The starting design is a 121-residue nanobody modelled against an archaeal Rad60/SUMO-like domain-containing protein. Its second binding loop, CDR2, lies along a target strand, while CDR1 and CDR3 meet a neighboring helical surface. All structures and outcomes here are computed rather than measured, so every effect on binding is a prediction.

Target sequence: MMIQVEDSRTGKLIKLDVKEHHKIERIVDIILKHMGLLQENRSYTLVLDGKELNPQLTIEDCIHKMGLKENDKLTLWARVVGGAW

Starting binder sequence: EVQLVESGGGLVQAGGSLRLSCAASGFDIKGFDMDWYRQAPGKQRVVVASIDPEFLKFYSNSVKGRFTISRDNAKNTVYLQMNSLKPEDTAVYYCAAEEFNRNRGKTKIYWGQGTQVTVSS

Co-folded model of the target and the binder:
Amino acid sequence: MMIQVEDSRTGKLIKLDVKEHHKIERIVDIILKHMGLLQENRSYTLVLDGKELNPQLTIEDCIHKMGLKENDKLTLWARVVGGAW
Amino acid sequence: EVQLVESGGGLVQAGGSLRLSCAASGFDIKGFDMDWYRQAPGKQRVVVASIDPEFLKFYSNSVKGRFTISRDNAKNTVYLQMNSLKPEDTAVYYCAAEEFNRNRGKTKIYWGQGTQVTVSS
Repeated sequence: MMIQVEDSRTGKLIKLDVKEHHKIERIVDIILKHMGLLQENRSYTLVLDGKELNPQLTIEDCIHKMGLKENDKLTLWARVVGGAW
Repeated sequence: EVQLVESGGGLVQAGGSLRLSCAASGFDIKGFDMDWYRQAPGKQRVVVASIDPEFLKFYSNSVKGRFTISRDNAKNTVYLQMNSLKPEDTAVYYCAAEEFNRNRGKTKIYWGQGTQVTVSS
């Protein structure tokens, strides 16, 4: 299924074709790779409709539990130690 | 010897299709992120599609819905199906293999020699 991911800081948009067995943590890793963010010592999270996706969930979990659907747009957010982002 | 050999490039009219192939030898692609890059004249080489060992696929915004990357690990080959081609898709297309499992580190990349794609209007 196709999803879109926007970097909340820059507005950069990328597209991913994901399968139900893919974990959110791996999807985040691929996003960071292509956005040039793998070298940063920061935590990142994906957000769907204001709800943070647990990294241990699969795409299947997100479809059934979080309402993820075809062509949804997710937002990548950076976390800062000791503060909300 | 590690080698990536691209094929399937050529001259095509706008709106047409081409299928690129990348045959790997000297290593097993199964454990690698496999990429297609392109380089237009006078421009930087940029990624257009990637596929990881678990078949997670990435596409640049410029090729959205028109290109499909796939891999056949048994044939040690990666493909790029290019549909609805536009003159701006004209470039040398390169296959690349990147190490999977690099956590927060430099990725080793193996490059093919490239295949020319030319789209006329």

Residues are numbered sequentially along each chain, not by an antibody scheme. Binder Lys57 and Tyr59 pair backbone to backbone with target Asp17 and Lys15. Beside them, binder Leu56 rests against target His22, Ile27 and Ile30, and binder Phe58 covers target Ile14, Leu16 and His34. On the helical surface, target Arg26 forms salt bridges with binder Asp33 and Asp52, and target Lys33 with binder Asp33 and Glu98. Each step alters the running best, initially this design.

Q: What happens with glutamine in place of Phe58, in the binder's CDR2?

A: The design ranks worse, and the change is dropped. Glutamine still touches target Ile14 and His34 but loses Leu16. A long polar side chain probably suits this largely nonpolar patch poorly, and a new hydrogen bond from binder Ser50 to target His34 does not make up the difference.

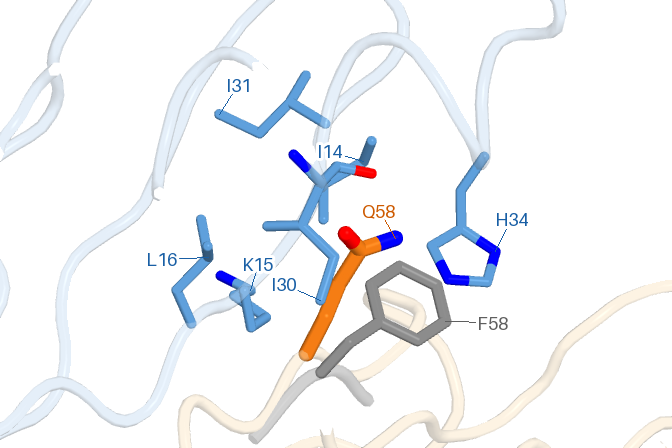
Glutamine in place of Phe58, with the old side chain gray, the new one orange, and target residues including Ile14, Leu16 and His34 blue. Each close-up shows one of several predicted models, with close polar atoms joined by dashes; the text goes by what most predictions agree on, which may be fewer bonds.

Q: How does the binder fare with tryptophan in place of Tyr59 in CDR2 and aspartate in place of Phe100 in CDR3?

A: It is far less likely to bind, by the model, and neither change is kept. Tyr59 contacts target Met2 as well as pairing with the strand, and Phe100 leans on target Arg26. The altered binder cannot be placed reliably, so contacts cannot show which change is responsible.

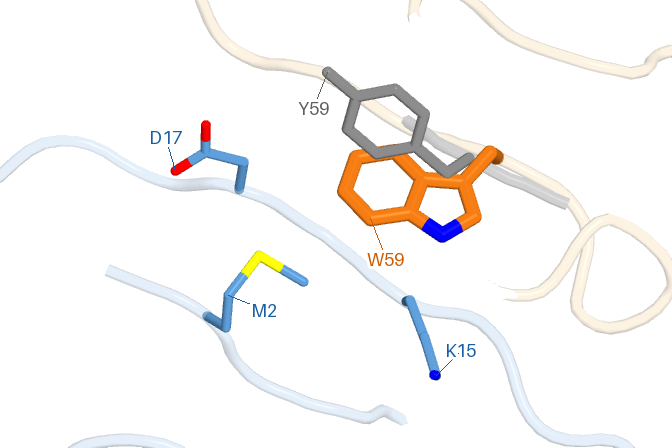
Tryptophan in place of Tyr59, with target Met2, Lys15 and Asp17.

Q: What follows from glycine in place of Glu54 in CDR2, with glutamate in place of Phe100 and lysine in place of Arg102 in CDR3?

A: Predicted affinity is lower, so the starting design stays. Glycine preserves the backbone hydrogen bond to target His22, and position 102 has no stable contact before or after. Glu100 gives up phenylalanine's contact with target Arg26 and finds no lasting partner. Packing against target Lys19 and Leu16 also disappears, despite gains at His34. These losses may explain the result, but no single change is isolated.

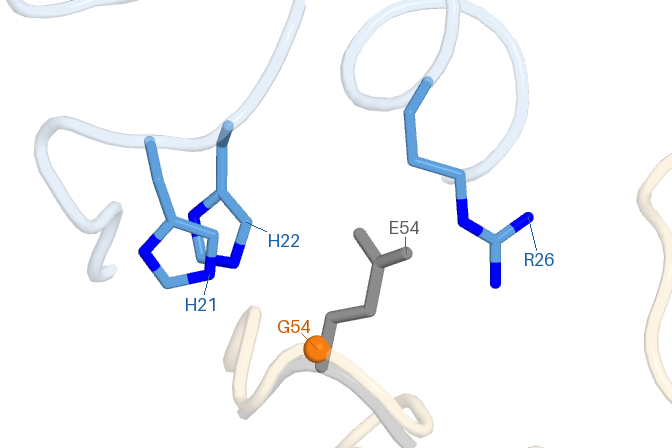
Glycine in place of Glu54, with target His21, His22 and Arg26.

Q: What is the effect of leucine in place of Arg104, in CDR3?

A: The design ranks about the same, and the running best stands. Arginine only grazes target Leu38, Gln39 and Glu40, and leucine makes no persistent contact, suggesting that this side chain contributes little.

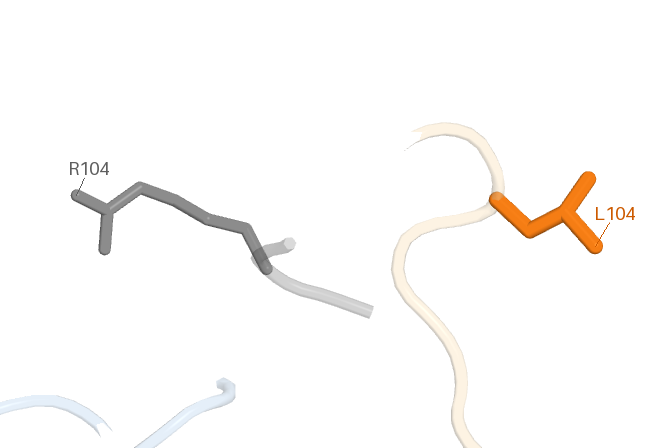
Leucine in place of Arg104, with the old binder laid onto the new pose and no target residue near enough to draw.

Q: What about serine in place of Phe58 together with tryptophan in place of Phe100?

A: The predicted effect is neutral, and the pair is not adopted. Serine loses target Ile14 but keeps Leu16 and His34, adding a hydrogen bond to the histidine. Tryptophan lies against target Arg26 as phenylalanine does. The new bond may offset the lost packing, or the changes may offset each other.

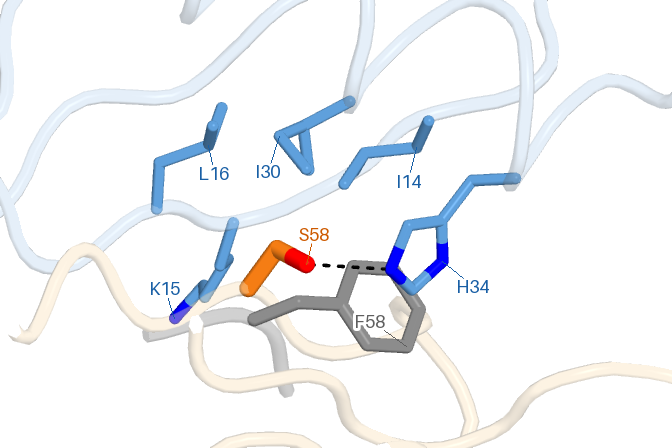
Serine in place of Phe58, with target Ile14, Leu16 and His34.

Q: How does tryptophan in place of Phe58 compare?

A: It is predicted to weaken binding greatly, so phenylalanine stays. Both rings touch target Ile14, Leu16 and His34, and the contacts alone do not explain the drop. One possibility is that the larger ring fits awkwardly between strand and helix.

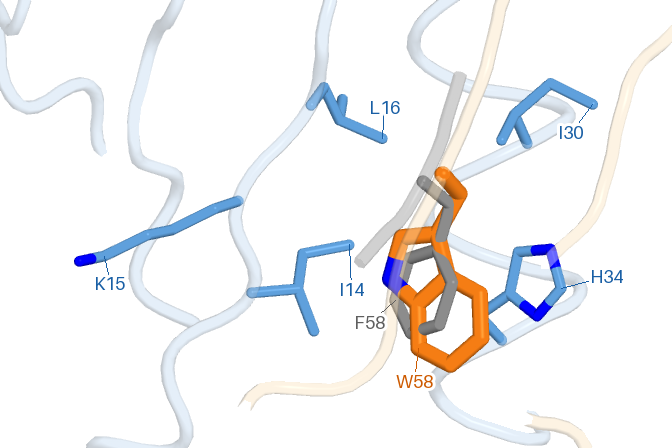
Tryptophan in place of Phe58, with target Ile14, Leu16 and His34.

Q: What happens with alanine in place of Asp33, in CDR1?

A: Predicted affinity is far lower, and the change is rejected. Aspartate forms salt bridges with target Arg26 and Lys33, whereas the short, uncharged alanine merely brushes Lys33. Because this change comes alone, it is good evidence that the carboxylate matters opposite these positive charges.

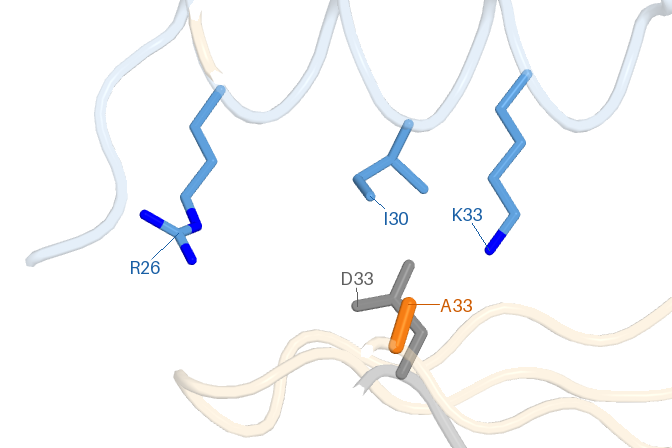
Alanine in place of Asp33, with target Arg26, Ile30 and Lys33.

Q: What comes of valine in place of Ser50 and aspartate in place of Tyr59 in CDR2, plus asparagine in place of Phe100?

A: The combination ranks far worse and is discarded. In the running best, Ser50 lightly touches target His34, Tyr59 meets target Met2 and Lys15, and Phe100 meets target Arg26. The variant has no dependable modelled arrangement on the target, so the cause remains open.

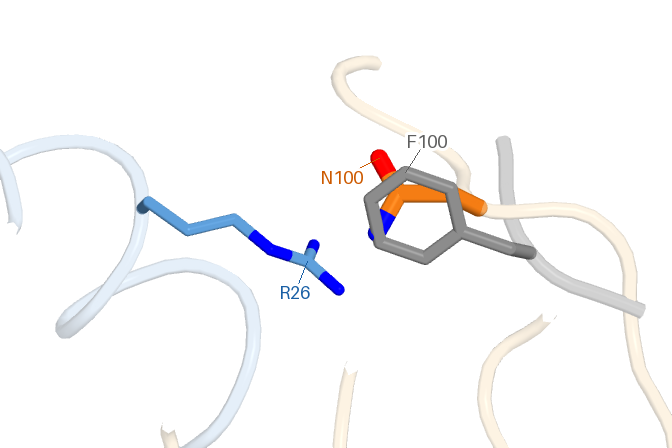
Asparagine in place of Phe100, with target Arg26.

Q: What does histidine in place of Lys106, in CDR3, do?

A: Predicted affinity is essentially unchanged, and lysine stays. Neither side chain holds a contact with the target, which probably explains the indifference. Binder Ser50 gains a hydrogen bond to target His34 without evident benefit.

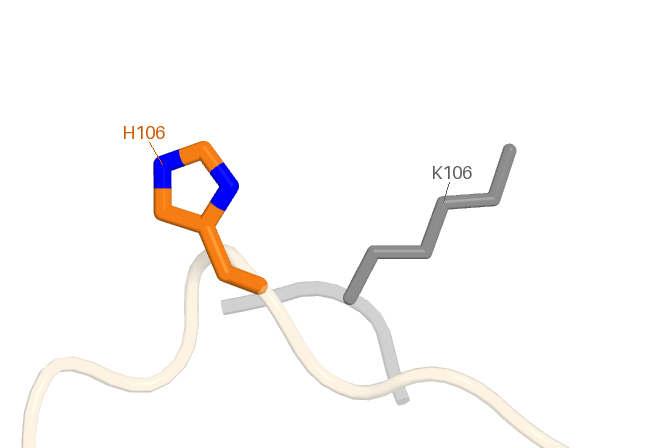
Histidine in place of Lys106, with no target residue near enough to draw.

Q: How does the binder fare with valine in place of Phe58?

A: It ranks better and becomes the running best. Valine keeps target Ile14, Leu16 and His34 and adds Ile30. Elsewhere, binder Asp35, Val47 and Ser50 gain packing against target Lys33, His34 and Ile30 respectively, while binder Phe55 leaves target Lys19. A compact nonpolar side chain may let the helix settle closer. That reading fits the poor results with bulky tryptophan and long, polar glutamine, and the apparent tolerance of small serine.

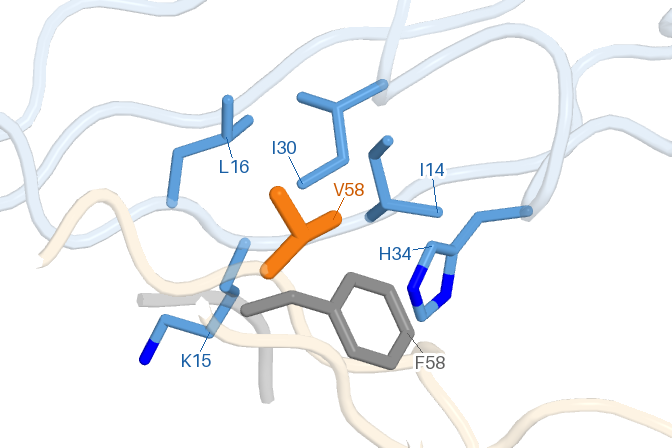
Valine in place of Phe58, with target Ile14, Leu16, Ile30 and His34.

Q: What follows from phenylalanine in place of Asp52 and threonine in place of Tyr59, both in CDR2?

A: The predicted effect is strongly negative, so the Val58 design stands. Asp52 forms a salt bridge with target Arg26, which a bulky neutral ring cannot do, and Tyr59 pairs with target Lys15. Losing the charge is a plausible cause, but the changes come together and the variant's position on the target is uncertain.

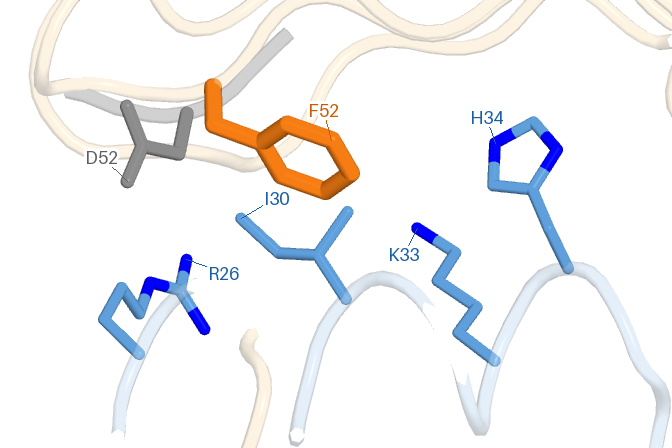
Phenylalanine in place of Asp52, with target Arg26, Ile30, Lys33 and His34.

Q: What about alanine in place of Glu54 with serine in place of Tyr59?

A: The design ranks about level with the running best and is not carried forward. The backbone at position 54 keeps its hydrogen bond to target His22 and adds His21. Binder positions 57 and 59 lose their pairing with the target strand, while binder Leu56 and Asn61 gain hydrogen bonds to target His22 and Leu13. Gains and losses seem to balance.

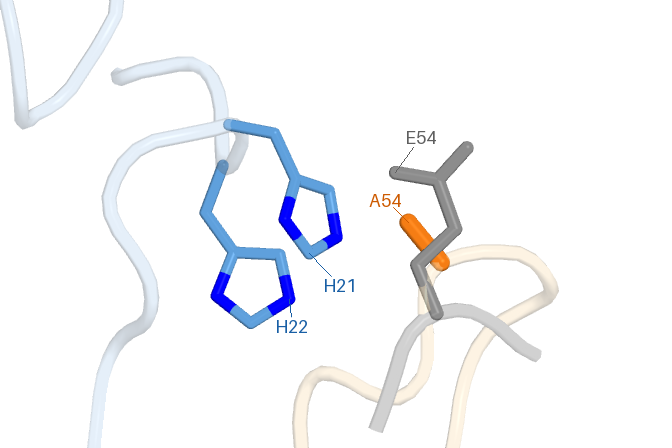
Alanine in place of Glu54, with target His21 and His22.

Q: What is the effect of glutamate in place of Ser50 and histidine in place of Leu56, both in CDR2?

A: By the model, this variant is much less likely to bind, and it is set aside. In the running best, Ser50 touches target Ile30 and hydrogen-bonds to His34, while Leu56 nestles among target Val18, His22, Arg26, Ile27 and Ile30. No trustworthy pose emerges for the variant. Burying charged or polar groups near those isoleucines may be costly, though neither change is tested alone.

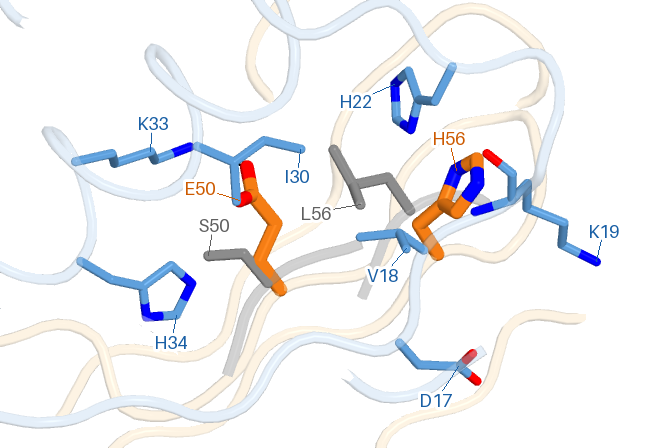
Histidine in place of Leu56 and glutamate in place of Ser50, with target Val18, His22, Ile30 and His34.

Q: What comes of threonine in place of Ser50, threonine in place of Glu54 and isoleucine in place of Leu56?

A: Together they are predicted to strengthen binding, and all join Val58 in the running best. Thr50 retains the contact with target Ile30 and the hydrogen bond to His34. Thr54 keeps the backbone bond to target His22 and adds a further hydrogen bond to it. Ile56 holds leucine's contacts except target Val18, while binder Asp35 loses its salt bridge to target Lys33. These branched side chains may refine the fit while preserving the chemistry at 50 and 56, but the credit belongs to the group.

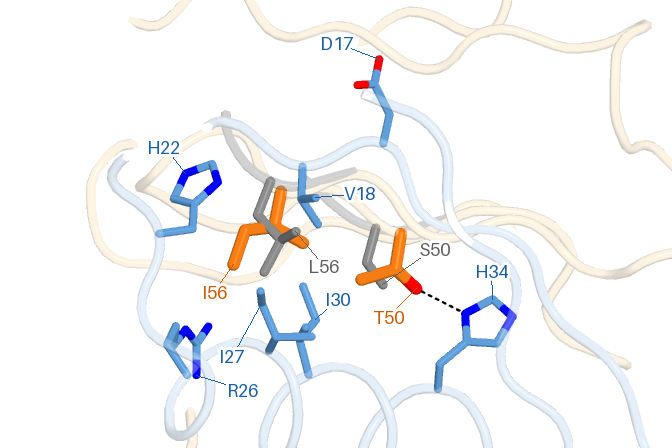
Isoleucine in place of Leu56 and threonine in place of Ser50, with target His22, Ile27, Ile30 and His34.

Q: What happens with aspartate in place of Glu98 and glutamate in place of Phe100, both in CDR3?

A: Predicted affinity is higher, and both enter the running best. Position 98 only skims target Lys33 before and after. Phe100 by now does no more than that, whereas Glu100 lies along target Arg26, forms a salt bridge with it, and hydrogen-bonds through its backbone to target Lys33. Binder Asn61 also gains backbone pairing with target Leu13. Better charge matching is a likely reason, but it seems to depend on context, since Glu100 finds no partner in the earlier step with Gly54 and Lys102.

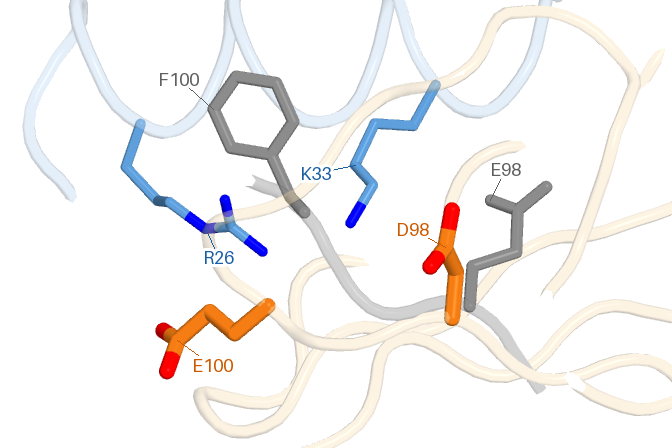
Glutamate in place of Phe100 and aspartate in place of Glu98, with target Arg26 and Lys33 and the old binder laid onto the new pose.

Q: How does the binder fare with asparagine in place of Thr50 in CDR2 and phenylalanine in place of Asn103 in CDR3?

A: It ranks worse, and neither change is kept. Asn50 reproduces threonine's contacts with target Ile30 and His34. Asn103 rests on target Lys33 and hydrogen-bonds to the backbone of target Leu37, and phenylalanine does neither. Backbone bonds from binder Asn61 and Glu99 vanish too. The contacts point toward position 103, without clearing position 50.

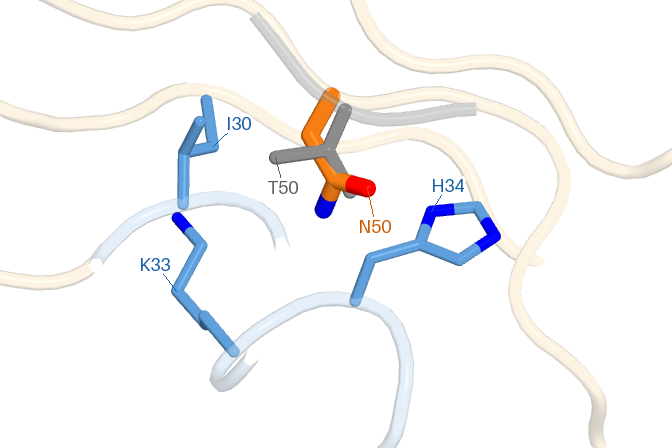
Asparagine in place of Thr50, with target Ile30, Lys33 and His34.

Q: What does glycine in place of Thr54 do?

A: Predicted binding is about the same, so threonine stays. The backbone hydrogen bond to target His22 survives, while the side-chain bond is lost, as is binder Lys64's contact with target Lys15. This suggests that position 54 works mainly through its backbone.

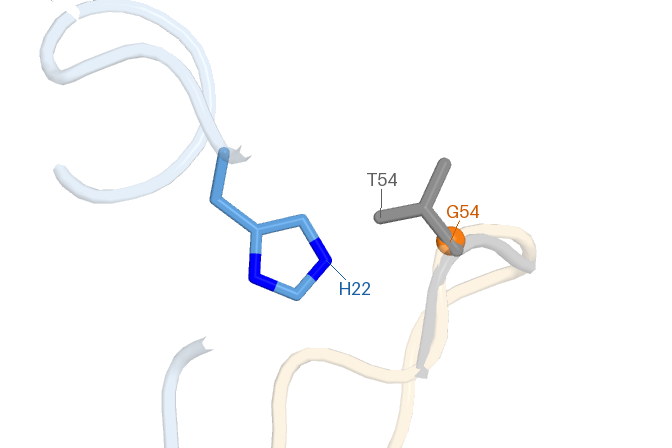
Glycine in place of Thr54, with target His22.

The overall best design carries Thr50, Thr54, Ile56, Val58, Asp98 and Glu100. It ranks far better than the start, and its interface is predicted with confidence.

Final binder sequence: EVQLVESGGGLVQAGGSLRLSCAASGFDIKGFDMDWYRQAPGKQRVVVATIDPTFIKVYSNSVKGRFTISRDNAKNTVYLQMNSLKPEDTAVYYCAADEENRNRGKTKIYWGQGTQVTVSS

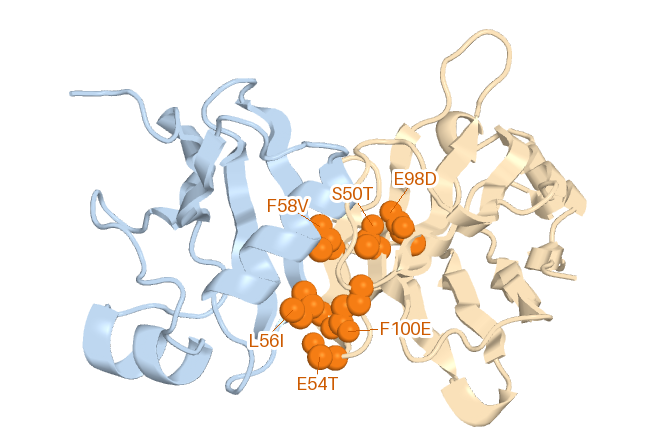
The whole final complex, with the target pale blue, the binder pale orange and side chains that differ from the start as orange spheres.

The predictions favor a binder that meets target Arg26 and Lys33 with acidic side chains. The evidence is clearest for binder Asp33, while Asp52 and, in a suitable setting, Glu100 draw support from combined changes. Against the nonpolar surface between strand and helix, they favor compact valine at binder position 58 and an aliphatic residue such as isoleucine at 56, with a small hydroxyl-bearing residue at 50 to bond with target His34. Binder residues 57, 59 and 61 pair with the target strand through their backbones, and polar Asn103 reaches the target loop at Leu37. Side chains at binder positions 54, 104 and 106 appear to matter little.

The predictions disfavor tryptophan or glutamine at 58 and loss of the acid at 33. With less certainty, because the changes come in groups, they also argue against aromatic rings at 52 or 103, and against a charge at 50 combined with a polar ring at 56.